User: The target is a peptidase S24/S26A/S26B/S26C domain-containing protein.

Target sequence: MSARLEPTLRGWGRVLVEGNSMLPTLRSGDRCLVRWGAPPRLGDVVVARRPDRPDRPDLLVIKRLTAREADGAWLEGDNRDGSHDSWVFGAVAEVDLLGVVRMRYRPRPSRIARAVGHC

Starting binder sequence: MVKVFDPNDPNEGFEGFKVLPEYREFYRETFLEMFRAGEMSAEDARRFVLPELRDVMLDALAEFRAERGQ

Structure prediction before any mutation:
Amino acid sequence: MSARLEPTLRGWGRVLVEGNSMLPTLRSGDRCLVRWGAPPRLGDVVVARRPDRPDRPDLLVIKRLTAREADGAWLEGDNRDGSHDSWVFGAVAEVDLLGVVRMRYRPRPSRIARAVGHC
Amino acid sequence: MVKVFDPNDPNEGFEGFKVLPEYREFYRETFLEMFRAGEMSAEDARRFVLPELRDVMLDALAEFRAERGQ
């Protein structure tokens, strides 16, 4: 048994968005460049492990970092119709914030705007 | 959810991808802004495994260095 679950996530990566939690910012099927290991800032879109599934470290979510608290990062989907995010699974440890989404490159290139809060 | 494409397969997720001429400047400006903001280093640029974008990224690095007198 030599297969490893440890991600070899360093440098730049490519990801496929699955699902609608980041609408309208990102759509299912969008392909993005991610900077692995970059320290995320408030308003960044991040790729993260789910704290409610420690048995499945391969299940990764894409969400916006909306707040930092003493016990971790608060992650939310952009979709106003709801998403499975910190309102469901709580704060996410910093070690589980794996990378920052910097750009969609498919279907067309677009920068990912940081959404820093104001109402 | 996201699917992470295999970093050891440079084509996965990039099938048929080209830097179209109308988007080359968009990519170059984006990378240049990352260098200016301190979000990307020269080492990061040289390690970039997506060859279709690497030349554009290195062009941005060269401009960034010229601005700094390097």
């Amino acid at each position: 048994m030599s297969a490893r679950l440890e991600p070899t996530l360093r440098g730049w990566g490519r990801v496929l968005v699955e699902g609608n939690s980041m609408l309208p910012t990102l759509r299912s099927g969008d392909r993005c460049l991610v900077r692995w290991g970059a320290p995320p800032r408030l308003g960044d879109v991040v790729v993260a492990r789910r704290p409610d599934r420690p048995d499945r470290p391969d299940l990764l979510v894409i969400k916006r970092l909306t707040a930092r608290e003493a016990d971790g990062a608060w992650l939310e989907g952009d979709n106003r119709d709801g998403s499975h995010d910190s309102w469901v699974f709580g704060a996410v440890a910093e070690v589980d914030l794996l990378g920052v989404v910097r750009m969609r490159y498919r279907p067309r290139p677009s920068r990912i705007a940081r959404a820093v809060g104001h109402c | 959810m996201v699917k992470v494409f295999d970093p050891n397969d440079p084509n996965e997720g990039f099938e048929g991808f080209k830097v179209l001429p109308e988007y080359r400047e968009f990519y170059r400006e984006t990378f240049l802004e990352m260098f200016r903001a301190g979000e990307m280093s020269a080492e990061d640029a040289r390690r970039f495994v997506l060859p279709e974008l690497r030349d554009v990224m290195l062009d941005a690095l060269a401009e960034f260095r010229a601005e700094r007198g390097q």

Expert: All structures and binding outcomes here are computed predictions, with no experiment behind them.

User: Does M34F in the binder weaken or strengthen binding to the target?

Expert: It strengthens predicted binding. In the binder's first helix, M34 lies against target W12 and R102, and F34 keeps both partners. A rigid aromatic ring probably fits that tryptophan and arginine better than a flexible methionine does, even though salt bridges to target R35 and R41 disappear elsewhere. This design becomes the parent sequence, the base for further substitutions.

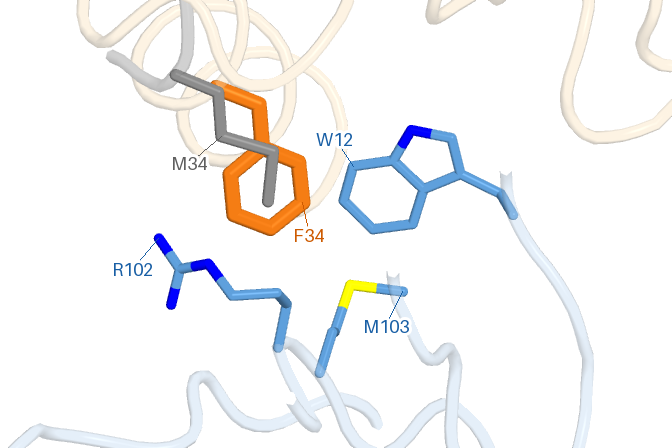
M34F beside target W12, R102 and M103, with the old side chain gray, the new one orange and target residues blue. The close-ups each come from a single predicted structure, whose polar contacts are dashed; the text follows the consensus of the predictions, so the two can differ.

User: In the computational model, does F48W tighten or loosen the complex?

Expert: Neither; the modelled complex is about as tight as before. Binder loop residue F48 rests on target W12, whereas the larger tryptophan finds no lasting partner. A new hydrogen bond from the backbone of binder E39 to W12 may offset the loss. The parent sequence keeps F48.

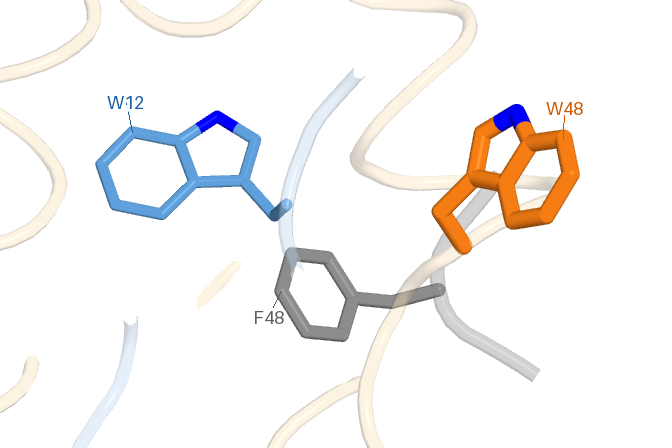
F48W shown with target W12.

User: Can you tell me whether D9P damages the interface?

Expert: No, predicted binding holds. The backbone of binder D9 hydrogen-bonds to target R14, while proline only grazes it, and binder P10 and E12 lose their backbone bonds to R14 too. These loop bonds may matter little, or new contacts from binder V2 and V4 may compensate. D9 stays.

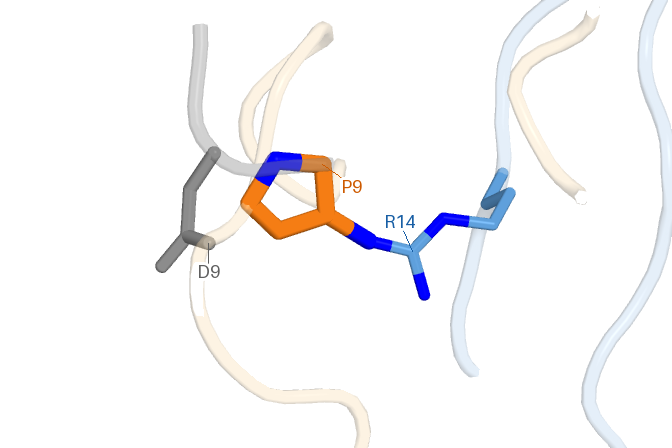
D9P shown with target R14.

User: Is F34V an upgrade over the parent sequence for binding?

Expert: No, it's a large predicted downgrade. Valine still touches target W12 but no longer reaches target R102, and binder D44 also comes away from W12. A short, branched side chain probably cannot fill the space the ring occupies, and valine is also less suited to a helix. F34 is retained.

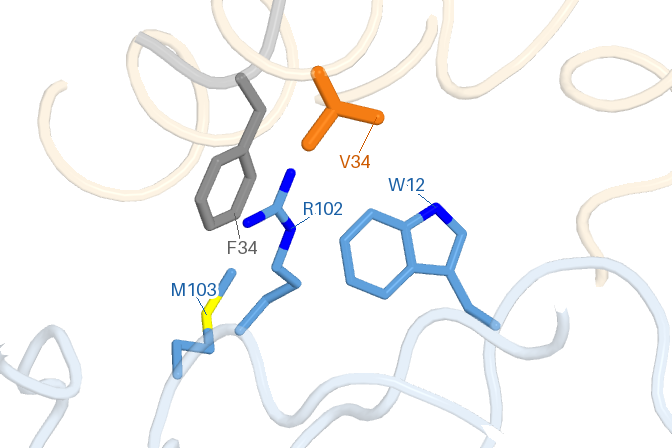
F34V with target W12, R102 and M103.

User: Does M40V weaken or strengthen binding?

Expert: It weakens binding in the prediction. M40, in the loop after the binder's first helix, sits against target W12. Valine does too, so the contacts alone don't settle the cause. Methionine's longer, pliable chain may cover the ring more fully. The parent sequence keeps M40.

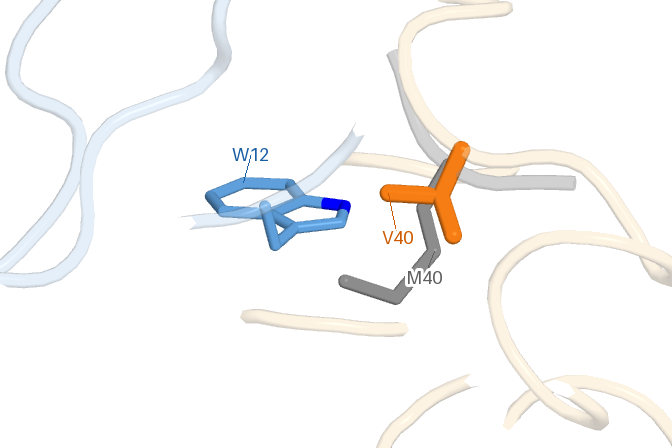
M40V next to target W12.

User: Does M1H tighten or loosen the modelled complex?

Expert: Neither; it is essentially unchanged. At the start of the binder's first strand, both residues make a backbone hydrogen bond with target E18 and lean on target L59. Backbone pairing depends little on the side chain, which may explain the tolerance. The substitution is not carried forward.

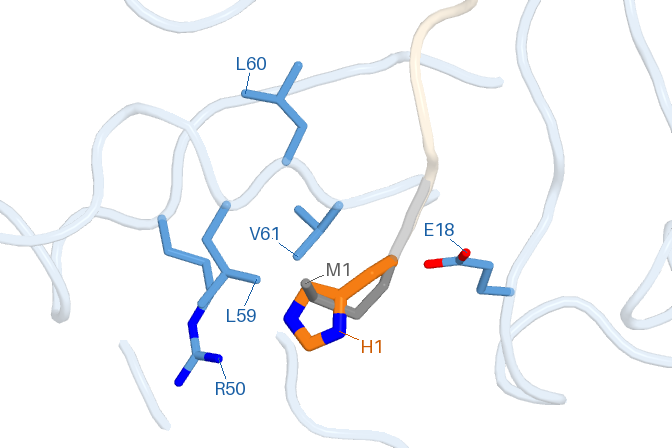
M1H among target E18, R50, L59, L60 and V61.

User: Would M40H damage the interface?

Expert: Yes, binding is expected to suffer. Histidine stays against target W12 and even adds a hydrogen bond to it, while binder D44 loses its contact with that ring. The added bond apparently cannot make up for replacing a flexible nonpolar chain with a polar ring. M40 remains.

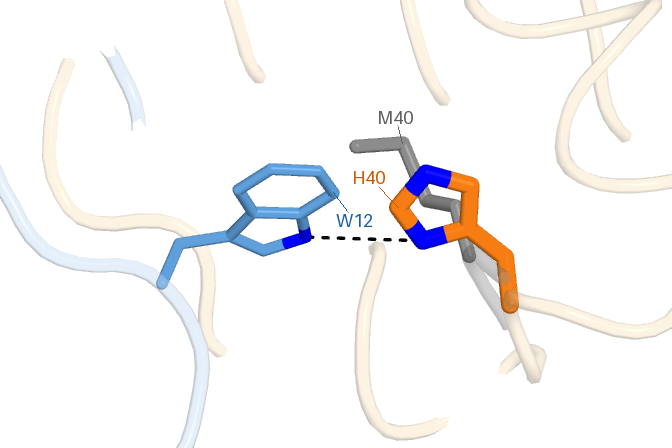
M40H next to target W12.

User: Is M40R an upgrade on the parent sequence?

Expert: No, it's a severe downgrade in predicted binding. Unlike methionine, arginine makes no stable contact with the target. Binder D44 also leaves target W12, and binder E39 loses its backbone bond to target R35. A positive charge is probably unwelcome in a nonpolar spot with target arginines nearby. The design is set aside.

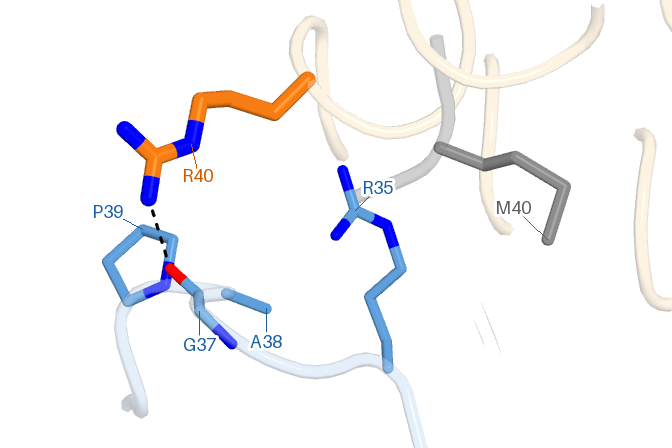
M40R with target R35, G37, A38 and P39, the old binder overlaid on the new pose.

User: Does V2H strengthen binding or weaken it?

Expert: Neither; predicted binding is steady. V2, on the binder's first strand, pairs its backbone with target L60 and nestles against target L60 and I62. Histidine instead touches target V17, E18, V61 and I62 and hydrogen-bonds to the backbones of E18 and I62, while binder M1 loses its bond to E18. This looks like an even trade, and V2 stays.

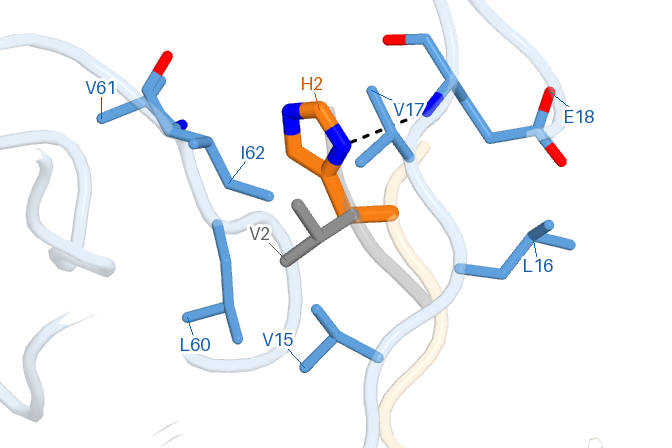
V2H among target V15, L16, V17, E18, L60, V61 and I62.

User: In the model, does F5D tighten or loosen the complex?

Expert: Neither; modelled binding is about the same. Binder loop residue F5 lies across target R14, V15, L16 and R31. Aspartate keeps the backbone bond and side-chain contact with R14, gives up V15 and L16, and forms salt bridges with R14 and R31. Charge pairing seems to repay the lost nonpolar contact. The parent sequence keeps F5.

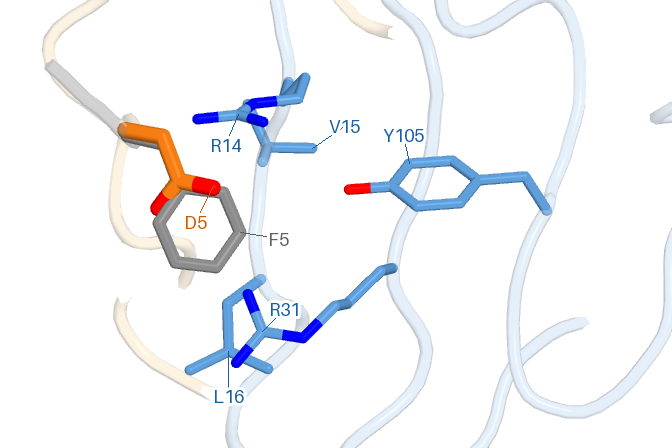
F5D with target R14, V15, L16, R31 and Y105.

User: Could you tell me whether E29Y harms the interface?

Expert: No, it is predicted to benefit binding. E29, in the binder's first helix, only brushes target R111, and tyrosine has no persistent target contact, so direct contacts don't explain the gain. Elsewhere, binder E39 gains a backbone bond to target W12, but that also happens in designs that don't improve. The effect may be indirect, perhaps through the helix itself. The parent sequence is now M34F+E29Y.

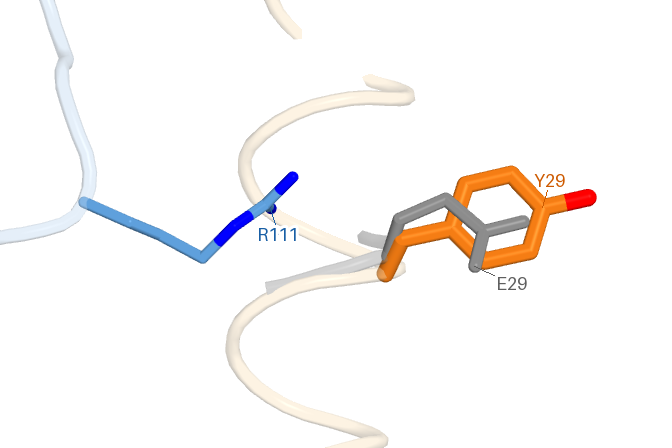
E29Y shown with target R111.

User: Is F5E an upgrade over this parent sequence?

Expert: No, the prediction makes it a sideways move. Like aspartate, glutamate keeps the backbone bond to target R14 and exchanges the ring's contacts with target V15 and L16 for salt bridges to target R14 and R31. The position appears equally well served by phenylalanine or by an acid of either length. F5 stays.

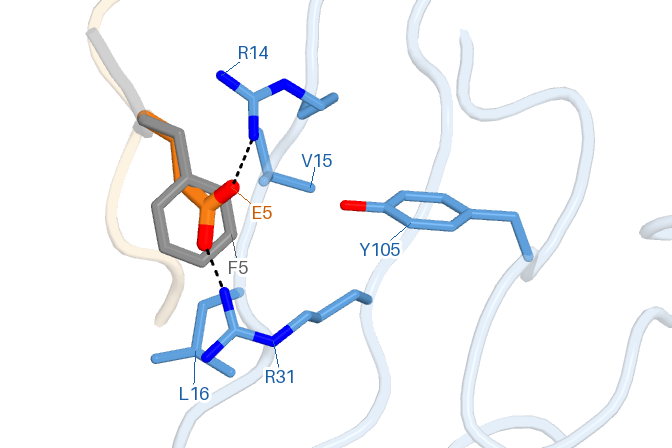
F5E with target R14, V15, L16, R31 and Y105.

User: Does F31Y weaken or strengthen binding to the target?

Expert: It greatly weakens predicted binding. In the current parent sequence, F31 reaches from the first helix to target M103, while tyrosine holds no steady contact with the target. The only chemical difference is a hydroxyl, which may be too polar or too bulky for this nonpolar setting. F31 is retained.

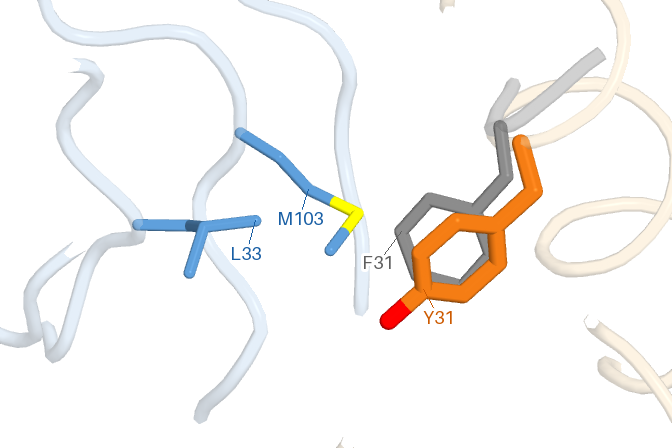
F31Y with target L33 and M103.

User: Does V4M make the computed complex tighter or looser?

Expert: It loosens the computed complex. Both side chains reach from the binder's first strand to target W36, and no other contact changes, so the contacts leave the result unexplained. One possibility is that compact, branched valine supports the strand better. The parent sequence keeps V4.

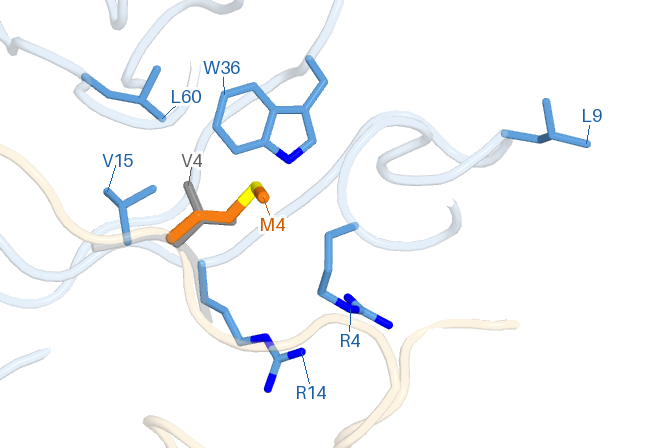
V4M among target R4, L9, R14, V15, W36 and L60.

User: Can you say whether V2S damages the interface?

Expert: Yes, predicted binding suffers. Serine preserves the backbone bond with target L60 and still touches target I62, but loses valine's side-chain contact with L60. Binder K3 also loses its packing against target L16. Since polar histidine is tolerated here, the likelier problem is that serine covers too little surface. V2 remains.

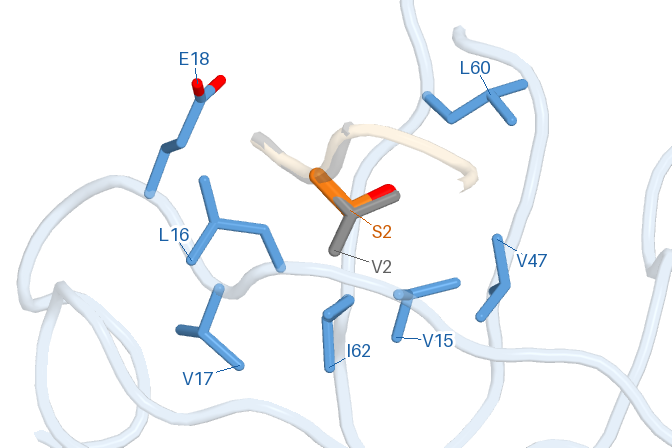
V2S among target V15, L16, V17, E18, V47, L60 and I62.

User: For binding, is F14D an upgrade over the parent sequence?

Expert: Yes, it's a predicted upgrade. Binder loop residue F14 rests against target R14 and Y105. Aspartate forms salt bridges with target R14, R31 and R106, and both touches and hydrogen-bonds to Y105. Next door, the backbone of binder G13 switches from Y105 to R31 and R106. A small acid probably suits this cluster of positive charges better than a neutral ring. F14D joins the parent sequence.

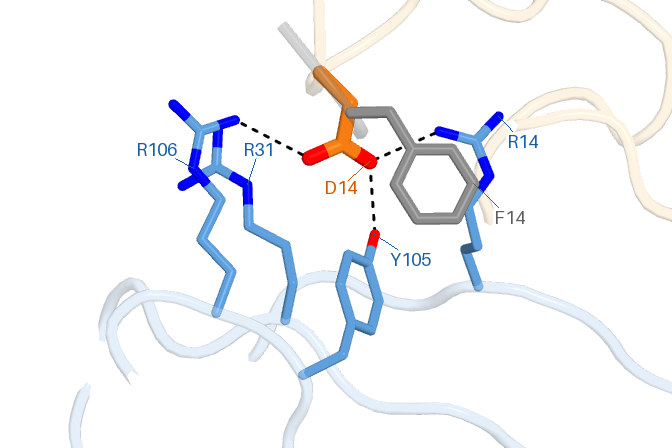
F14D with target R14, R31, Y105 and R106.

User: Does T30M weaken or strengthen binding?

Expert: Neither; binding stays level in the model. T30, in the binder's first helix, touches target M103 and R111 and hydrogen-bonds to R111. Methionine keeps both partners without the hydrogen bond, and binder F34 replaces binder F31 against M103. Extra nonpolar surface may balance the missing bond. T30 stays.

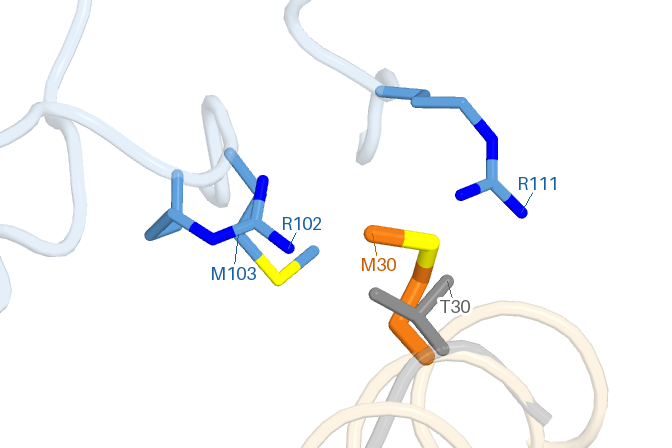
T30M with target R102, M103 and R111.

User: Which design is best overall, and what does this target want from a binder?

Expert: The best is F14D+E29Y+M34F, with a confidently modelled interface and far better predicted binding than the start.

Its sequence: MVKVFDPNDPNEGDEGFKVLPEYREFYRYTFLEFFRAGEMSAEDARRFVLPELRDVMLDALAEFRAERGQ

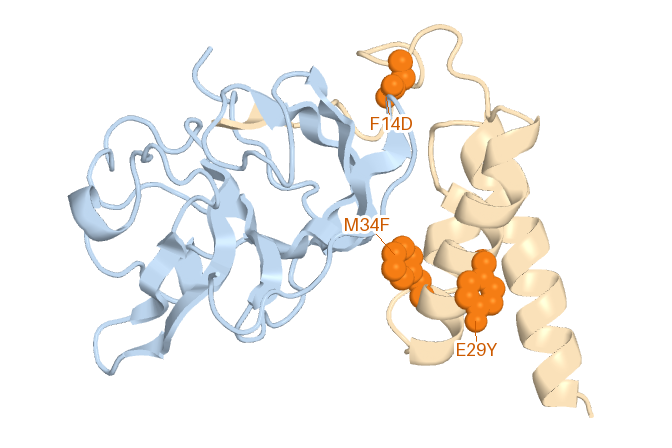
The whole final complex, with the target pale blue, the binder pale orange and side chains that differ from the start as orange spheres.

The predictions favor a binder strand that pairs its backbone with target L16, E18 and L60. Along it, binder position 1 accepts methionine or histidine, position 2 does better with valine or histidine than with the smaller serine, and position 4 prefers valine to methionine.

In the following loop, they favor aspartate at binder position 14, facing target R14, R31 and R106. An acid at binder position 5 only breaks even, probably because it sacrifices useful nonpolar contact.

Around target W12, R102 and M103, they favor well-fitted nonpolar side chains: phenylalanine at binder positions 31 and 34, and methionine at 40. Tyrosine at binder position 29 also helps, for no clear reason. The substitutions to avoid most are tyrosine at 31, valine at 34 and arginine at 40, with valine or histidine at 40 carrying a smaller predicted cost.